# Designing a minibinder for a LytTR family transcriptional regulator

The target is a LytTR family transcriptional regulator from a Saprospiraceae bacterium.

Target sequence: MHKDRIALSNGNGFMFRPIQELMYCVADGSYTRLYFYPDFKYLVTKSLGQLEALLSDSGFLRIHKSHLINMVYVEEVKNQSVHLVIMKNGEELNYSRNKKYEILDYFNKPSDGQAEDRLWAK

Starting binder sequence: MAFKIIIAGKEITVYLTENDKGEYEYSAMVGNTIIIRDAPNKKLIKKYFKYFKEMIKEVIKEQ

The predicted pose of the binder on its target:
Amino acid sequence: MHKDRIALSNGNGFMFRPIQELMYCVADGSYTRLYFYPDFKYLVTKSLGQLEALLSDSGFLRIHKSHLINMVYVEEVKNQSVHLVIMKNGEELNYSRNKKYEILDYFNKPSDGQAEDRLWAK
Amino acid sequence: MAFKIIIAGKEITVYLTENDKGEYEYSAMVGNTIIIRDAPNKKLIKKYFKYFKEMIKEVIKEQ
């Protein structure tokens, strides 16, 4: 099932955030911190694994034990001497070496038609 | 754990989870909306369930 948005508490009320604005999630001890474009952060008690399962059909990729990222927000992948993903907000996130080809394959799938234009050190 | 409630004629599956620090979280899927409401401890579960149900009602109203 495709999910469009997440409802989060905001003081006595709540707010909606489009899942398309969720750039990445970072494990933070017993919590997970959500980073929404352009600059909204929110802390939940849901684990990164629970979020990975929940967002599995929404373009997110688990690139590290601590990082679940929305692949549409990747600006650059460094894969030579360092293993980093550069997000559109400038954040640099380490990826596990065993995720290298899964990350690169996301951008090289033929059905996209634009994969070659958007990745490589551009 | 999971349980069902009825709000505005809709049956909603609600998940209540606990982390390793004794903090709680209600969550549900209503339509295409993920709803999350953390509750700080066991003493406050009933209070925060009320807040969580109000979130569900508002999501249903917007459908």

Nothing here was tested at the bench: the structures are models, and every effect on binding is a computed prediction.

## The helix face and the strand beside K46

Q: The binder's V59 sits on its helix and packs on the target's F16. The mutation is V59M, made in the incumbent, which at this point is the starting design. Relative to it, is the V59M variant a tighter or a looser binder of the target?

A: Looser, by prediction. M59 reaches the target's F14 as well as F16, and the binder's I36 picks up L8, but the binder's M55 lets go of L8. The contacts don't settle why this is worse; the added bulk may disturb the neighbouring M55. V59 stays.

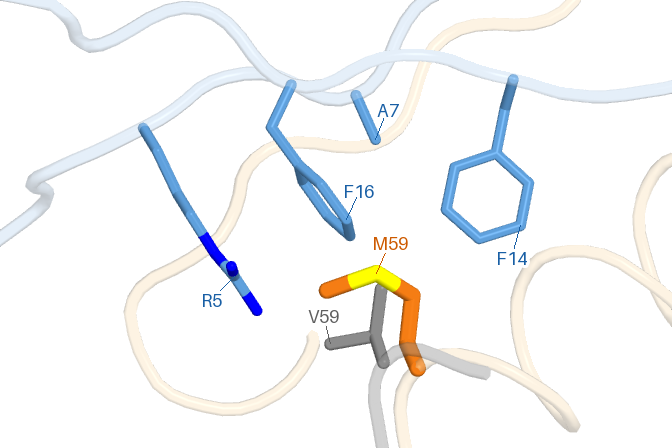
Close-up of V59M with the target's R5, A7, F14 and F16; the old side chain is gray, the new one orange and the target's residues blue. Here and below, any dashes link polar atoms that lie close in one sampled model; the text counts only contacts that most of the models share.

Q: Two mutations come together, E25Q and E62K. On strand 3, the binder's E25 hydrogen-bonds to the target's T45 and to the backbone of K46, and forms a salt bridge with K46. On the helix, E62 pairs with the target's R5 in a salt bridge and packs on F16. Does the double mutation impair binding of this binder to the target?

A: Yes, predicted binding is impaired. Q25 still hydrogen-bonds to T45 and K46 but has no charge to offer K46. K62 keeps only F16, and its positive charge probably sits poorly near R5. The round can't say which mutation costs more. The incumbent is unchanged.

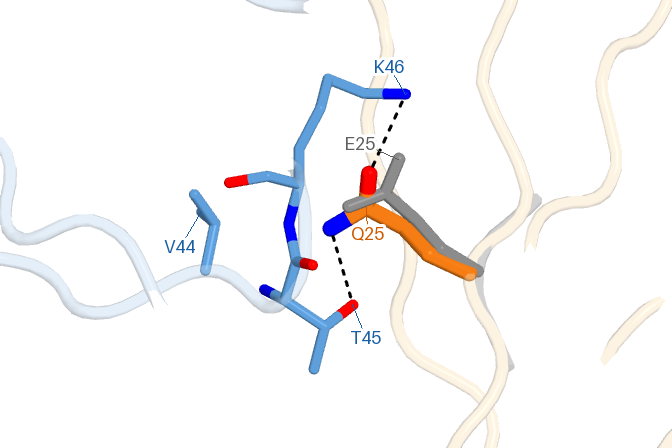
Close-up of E25Q with the target's V44, T45 and K46.

Q: The binder's M55, on the helix, packs on the target's A7, L8 and F14. The mutation is M55L. Does the variant gain or lose affinity for the target compared with the incumbent?

A: It loses affinity, and the predicted drop is large. L55 holds A7 and F14 but not L8, and the binder's T33 no longer packs on F16. E25 gains a contact with T45, which doesn't make up for it. Leucine is shorter than methionine, so it probably fills this greasy patch less completely. M55 is kept.

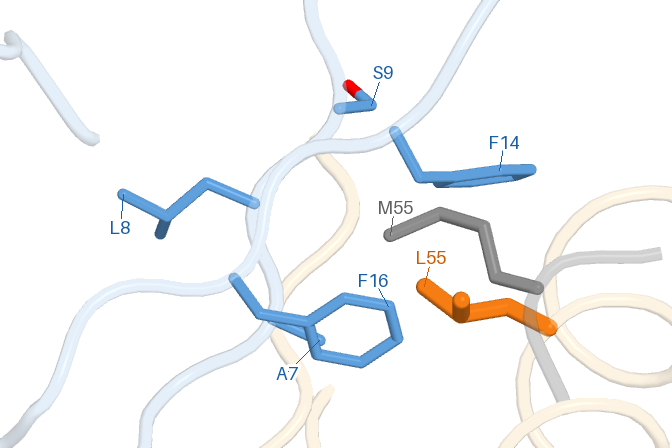
Close-up of M55L with the target's A7, L8, S9, F14 and F16.

Q: K21P and E25A are made together. The binder's K21, in a loop, packs on the target's S30; E25 has the hydrogen bonds and the salt bridge at T45 and K46 already described. Is binding to the target preserved, improved, or reduced following this pair?

A: Reduced, according to the model. P21 has no lasting contact with the target. A25 packs on T45 and K46, and its backbone hydrogen-bonds to K46. Nearby, the binder's T17 now reaches K46 and Q50, and N19 reaches T45. Proline can't replace lysine's long side chain, which may be part of the loss, but the pair leaves the shares unknown. Neither mutation is carried forward.

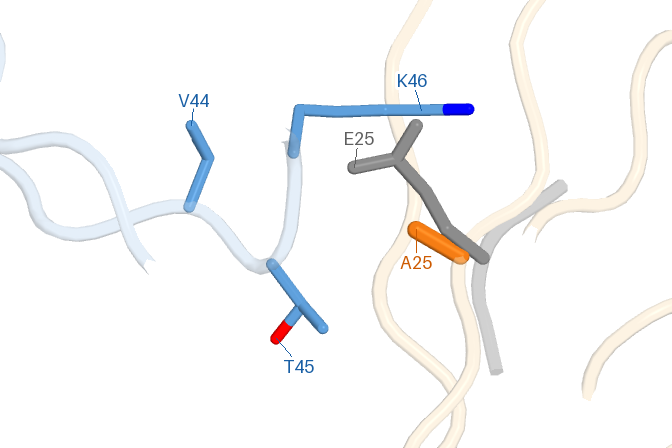
Close-up of E25A with the target's V44, T45 and K46.

## Strands 3 and 4, from K3 to K46

Q: The next pair is M29E and R37L. The binder's M29, on strand 3, packs on the target's K3; R37, on strand 4, packs on S9. Relative to the incumbent, is the double variant a tighter or a looser binder of the target?

A: Tighter, by prediction. E29 forms a salt bridge with K3 and also packs on L54, while L37 has only a marginal contact with S9. On the helix, the binder's Y51 gains G13. Placing a negative charge beside a lysine is a likely source of the gain, though R37L isn't tested apart from it. Both mutations enter the incumbent.

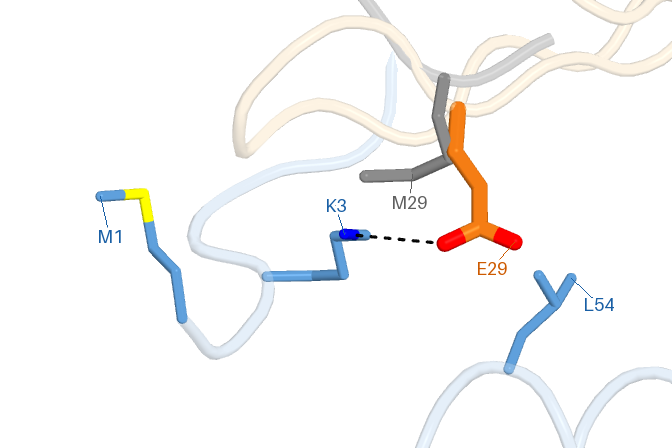
Close-up of M29E with the target's M1, K3 and L54.

Q: The binder's I34, on strand 4, packs on the target's K3, I6 and L54, and its backbone pairs with R5 and A7. The mutation is I34E. Does it impair binding of this binder to the target?

A: Yes, the model expects binding to be impaired. E34 keeps the backbone pairing and still packs on K3 and L54, but loses I6. Around it, I36 and L37 gain contacts at L8 and S9, while E29 loses L54 and N32 loses a hydrogen bond to D4. A charged side chain probably suits a spot beside I6 and L54 less well than a greasy one. I34 stays.

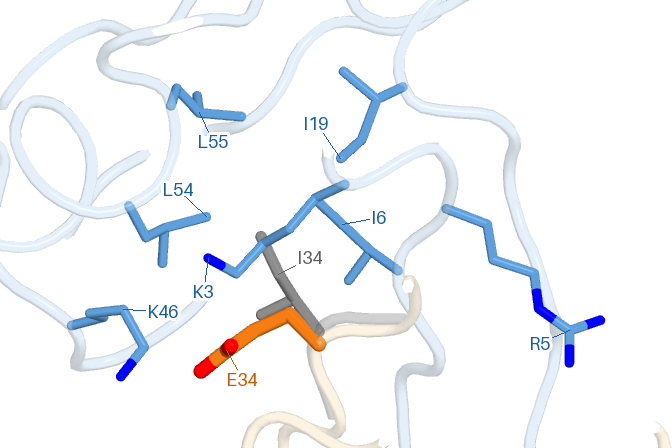
Close-up of I34E with the target's K3, R5, I6, I19, K46, L54 and L55.

Q: The binder's E23, on strand 3, hydrogen-bonds to the target's Y31 and packs on it. The mutation is E23Q. Does the variant gain or lose affinity for the target compared with the incumbent?

A: It loses affinity, in the model's estimate. Q23 keeps both contacts with Y31 and even adds T45, so the contacts don't explain the result. The two side chains are nearly the same size; the plain difference is the lost negative charge, which may matter here. E23 stays.

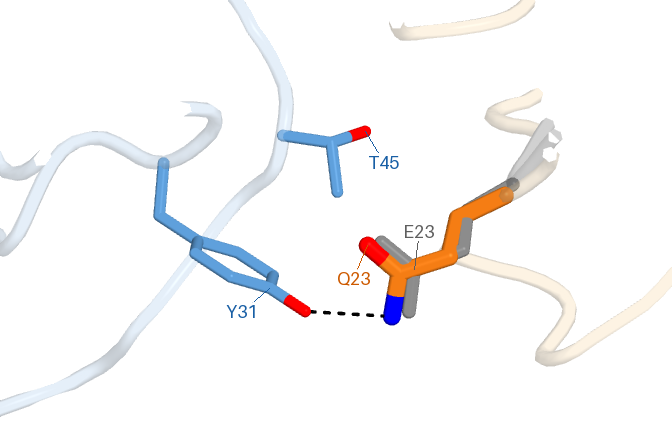
Close-up of E23Q with the target's Y31 and T45.

Q: Now E25A is made by itself. In this incumbent, the binder's E25 hydrogen-bonds to the target's T45 and to the backbone of T45 and K46, and it has a salt bridge with K46. Is binding to the target preserved, improved, or reduced following E25A?

A: Improved, by prediction, even though the salt bridge and hydrogen bonds disappear. A25 simply packs on T45 and K46. The binder's T17 gains a hydrogen bond to K46 and packs on Q50, and N19 packs on S30; T33 loses F16, and I36 loses I6 and K46. The small alanine may leave room for T17, but the contacts don't fully account for the gain. The same mutation fared worse alongside K21P, which casts suspicion on the proline, though the background also differed. A25 joins the incumbent.

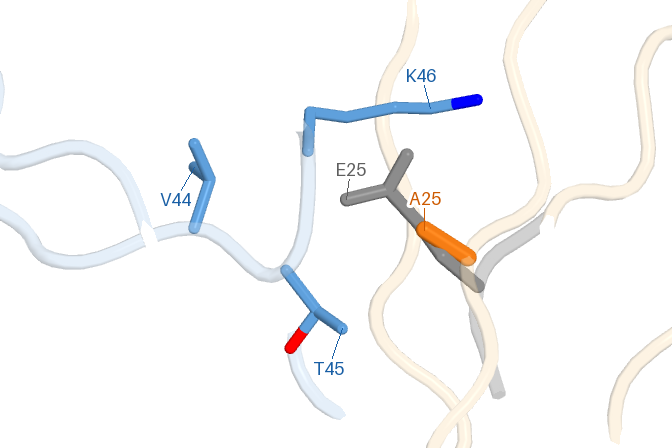
Close-up of E25A, made alone, with the target's V44, T45 and K46.

## The T45 patch, the D4 loop and the S30 corner

Q: A25F and Y48D are made together. The binder's A25 packs on the target's T45 and K46. Y48, on the helix, hydrogen-bonds to the backbone of N10 and packs on G11. Relative to the incumbent, is the double variant a tighter or a looser binder of the target?

A: Much looser, by prediction. F25 covers T45, K46 and Q50, but D48 holds nothing steadily. T17 loses its hydrogen bond to K46, N19 loses T45 and I34 loses L55, against small gains by I36 at I6 and E62 at F16. Aspartate is too small to replace tyrosine's ring, which probably contributes, but the pair can't be separated. Both are dropped.

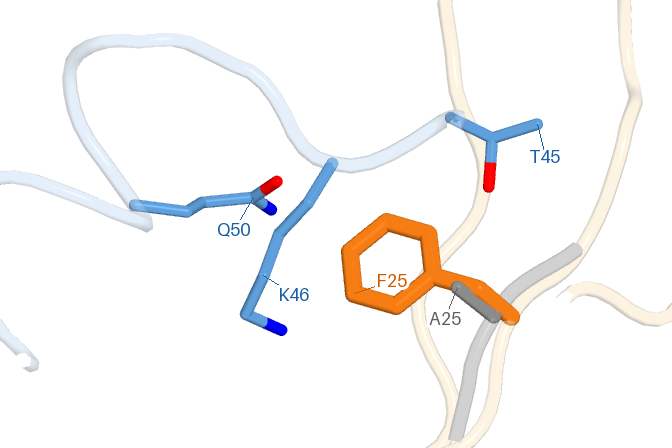
Close-up of A25F with the target's T45, K46 and Q50.

Q: The binder's N32, in a loop, pairs through its backbone with the target's D4 and R5, and packs on D4. The mutation is N32S. Does it impair binding of this binder to the target?

A: No; predicted binding is left about as it was. S32 keeps the backbone pairing with D4 and adds a side-chain hydrogen bond to it, while the pairing with R5 goes. Both residues are small and polar, which probably explains the tolerance. With no clear gain, the incumbent keeps N32.

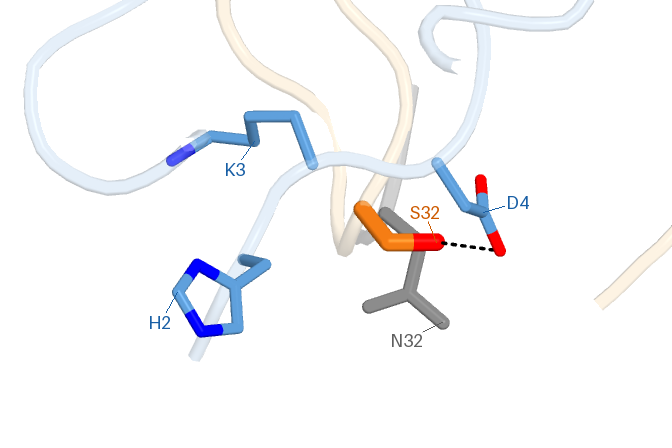
Close-up of N32S with the target's H2, K3 and D4.

Q: The binder's E58, on the helix, packs on the target's F14. The mutation is E58M. Does the variant gain or lose affinity for the target compared with the incumbent?

A: Neither; predicted affinity is about the same. M58 packs on F14 just as E58 does. A25 gains a backbone hydrogen bond to K46 and I36 gains I6, while M55 loses F14. E58 has no charged partner on the target, so giving up its charge probably costs little. E58 remains in the incumbent.

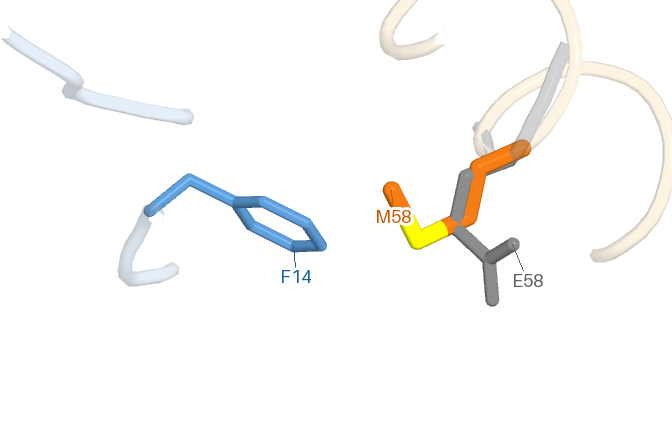
Close-up of E58M with the target's F14.

Q: The binder's N19, on strand 2, packs on the target's S30 and T45. The mutation is N19T. Is binding to the target preserved, improved, or reduced following it?

A: Reduced, the model predicts. T19 packs on S30 and Y31 instead. Next to it, D20 loses its hydrogen bond to S30, K21 loses its packing there, and T17 loses Q50. S27 and I36 gain K46, and Y51 gains a hydrogen bond to the backbone of F14. The loss of polar contact around S30 is a plausible cause. N19 stays.

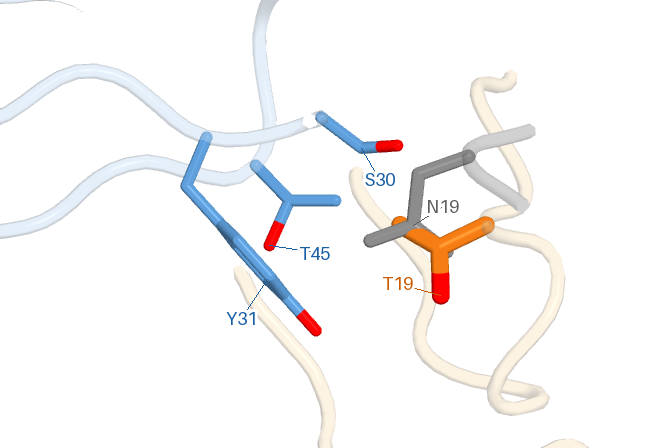
Close-up of N19T with the target's S30, Y31 and T45.

## Strand 4 along S9 and T45, with its neighbours

Q: S27T and D38Q come as a pair. The binder's S27, on strand 3, hydrogen-bonds to the target's K46. D38, on strand 4, pairs with the backbone of S9, hydrogen-bonds to T45 and packs on N10, V44 and T45. Relative to the incumbent, is the double variant a tighter or a looser binder of the target?

A: Tighter, by prediction. T27 keeps its hydrogen bond and also packs on K46 and L54. Q38 keeps S9 and hydrogen-bonds to N10 and to the backbone of L43 and T45. T17 loses K46 and Q50, and N19 loses T45. Both new side chains are slightly larger, which probably helps them reach more of the target, but their shares are unknown. Both are carried forward.

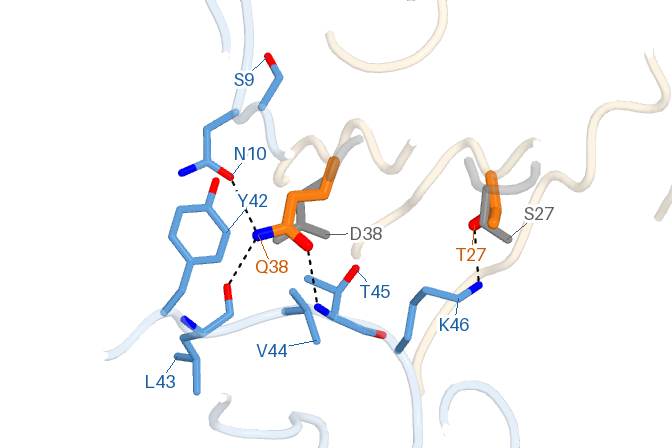
Close-up of S27T and D38Q with the target's S9, N10, Y42, L43, V44, T45 and K46.

Q: L37F and Y51A are made together. The binder's L37, on strand 4, packs on the target's S9; Y51, on the helix, packs on G11 and N12. Does the double mutation impair binding of this binder to the target?

A: Yes, predicted binding is impaired. F37 covers S9 and N12, but A51 has only a faint touch on N12. Q38 also loses its hydrogen bond to N10 and its packing on T45, while gaining one to Y42. Alanine is probably too small to do the tyrosine's job, though L37F may share the blame. The incumbent stands.

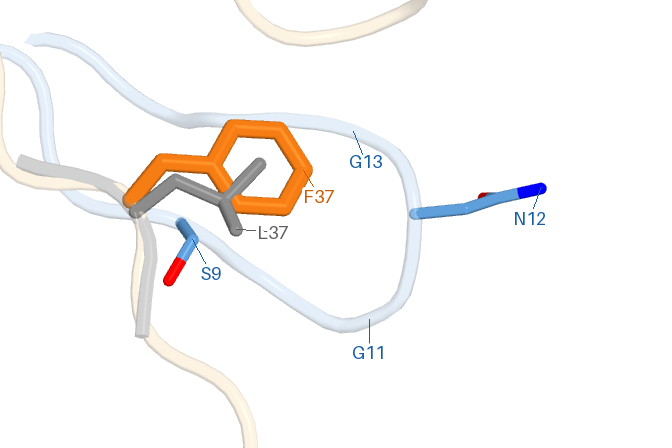
Close-up of L37F with the target's S9, G11, N12 and G13.

Q: The pair is I36L and Q38S, both on strand 4. The binder's I36 pairs through its backbone with the target's A7 and S9, and packs on L8 and K46. Q38 has the contacts with S9, N10, L43, V44 and T45 just gained. Does the double variant gain or lose affinity for the target compared with the incumbent?

A: It loses affinity, with a large predicted drop. L36 pairs only with A7 and packs on V44 and K46. S38 is left with one hydrogen bond to T45. L37 loses S9, and Y48 and Y51 lose G11. Serine is probably too short to span what glutamine covers, but I36L can't be cleared. Neither is kept.

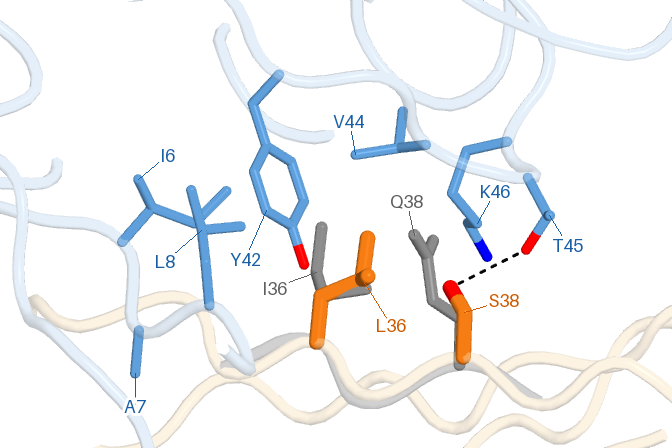
Close-up of I36L and Q38S with the target's I6, A7, L8, Y42, V44, T45 and K46.

Q: N19Y and L37I are made together. The binder's N19 packs on the target's S30 and hydrogen-bonds to its backbone; L37 packs on S9. Is binding to the target preserved, improved, or reduced following this pair?

A: Greatly reduced, by prediction. Y19 packs on S30, Y31 and T45, and I37 on S9 and F14, so surface is gained. But N19's hydrogen bond goes, D20 again loses S30, T27 loses L54, and Q38 loses its backbone pairing with S9. The bulky ring may upset the polar contacts around S30, with L37I's part unknown. N19 and L37 stay.

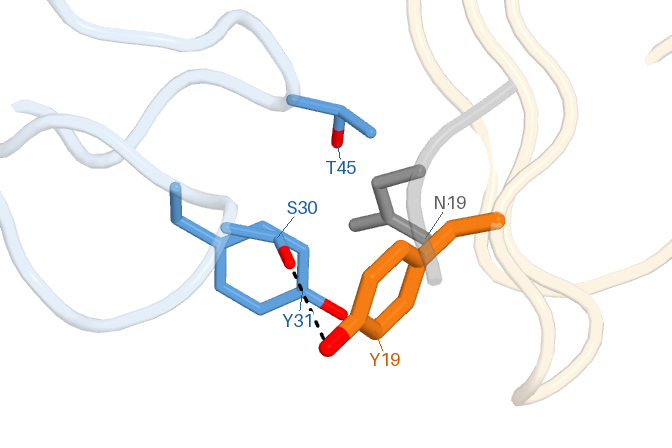
Close-up of N19Y with the target's S30, Y31 and T45.

## The K3 contact and the helix

Q: E29D and V59W come together. The binder's E29, on strand 3, has a salt bridge with the target's K3 and packs on L54; V59, on the helix, packs on F16. Relative to the incumbent, is the double variant a tighter or a looser binder of the target?

A: Much looser, by prediction. D29 keeps the salt bridge but, being shorter, no longer reaches L54. W59 covers A7 and F16, yet M55 loses A7 and S9, and Y51 loses N12. Tryptophan's bulk may crowd the helix face, though the two mutations can't be told apart. The incumbent is unchanged.

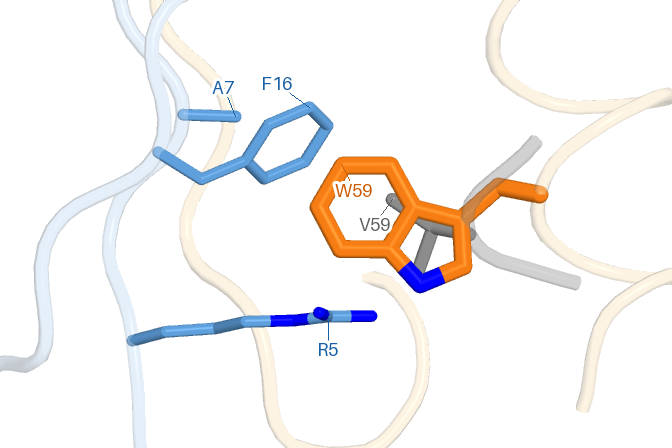
Close-up of V59W with the target's R5, A7 and F16.

Q: E29Q and Y51L are made together, against the same contacts: the binder's E29 with the target's K3 and L54, and Y51 with G11 and N12. Does the double mutation impair binding of this binder to the target?

A: Yes, and the predicted damage is large. Q29 packs on K3 without a salt bridge and loses L54. L51 only grazes N12 and G13, and Q38 loses N10 and T45, as it does with Y51A. Losing the charge beside K3 and the aromatic ring on the helix probably both hurt, but their shares are unknown. The incumbent remains.

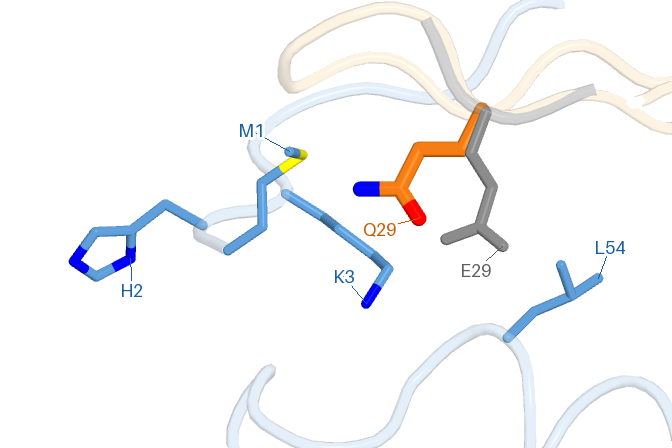
Close-up of E29Q with the target's M1, H2, K3 and L54.

## The whole interface

Q: Which design is the overall best?

A: It is the incumbent carrying E25A, S27T, M29E, R37L and D38Q, and its predicted binding is far better than that of the starting design.

Final binder sequence: MAFKIIIAGKEITVYLTENDKGEYAYTAEVGNTIIILQAPNKKLIKKYFKYFKEMIKEVIKEQ

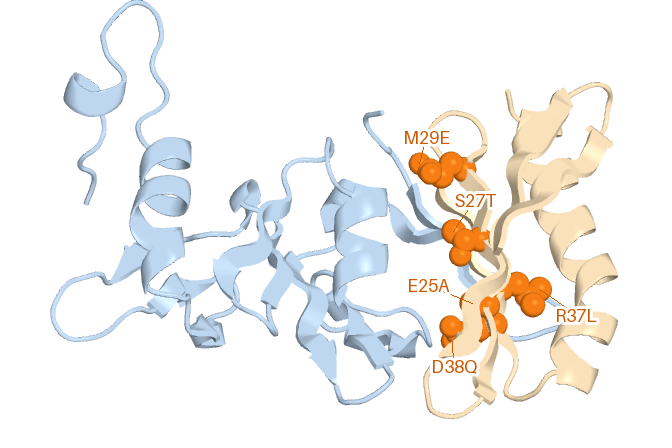
The whole final complex, with the target pale blue, the binder pale orange and the side chains that differ from the start shown as orange spheres.

Q: What does this target want from a binder?

A: The predictions favor a greasy core with charge and polarity at its edges. On the helix, M55 suits A7, S9 and F14, and shortening it is costly. V59 suits F16; methionine does worse there, and tryptophan fails in a pair. On strand 4, position 34 should stay greasy beside I6 and L54.

At the edges, a glutamate at 29 is favored to meet the target's K3; its shorter and neutral replacements fail, but only in pairs. E23 is favored at Y31, for reasons the contacts leave open. N19 is favored at S30 over threonine, and probably over tyrosine. Position 25 is a caution: alanine beats a glutamate that has a salt bridge, so a visible contact isn't always worth keeping.

T27 and Q38 arrive together, so their credit is shared, as is that of E29 and L37. Y48 and Y51 look valuable against N10, G11 and N12, since each replacement there accompanies a loss, always in a pair. Positions 32 and 58 tolerate the one change tried at each. What the predictions advise against is a charge in the greasy core, a positive charge near R5 (seen only in a pair), and bulk added where it may displace neighbouring contacts.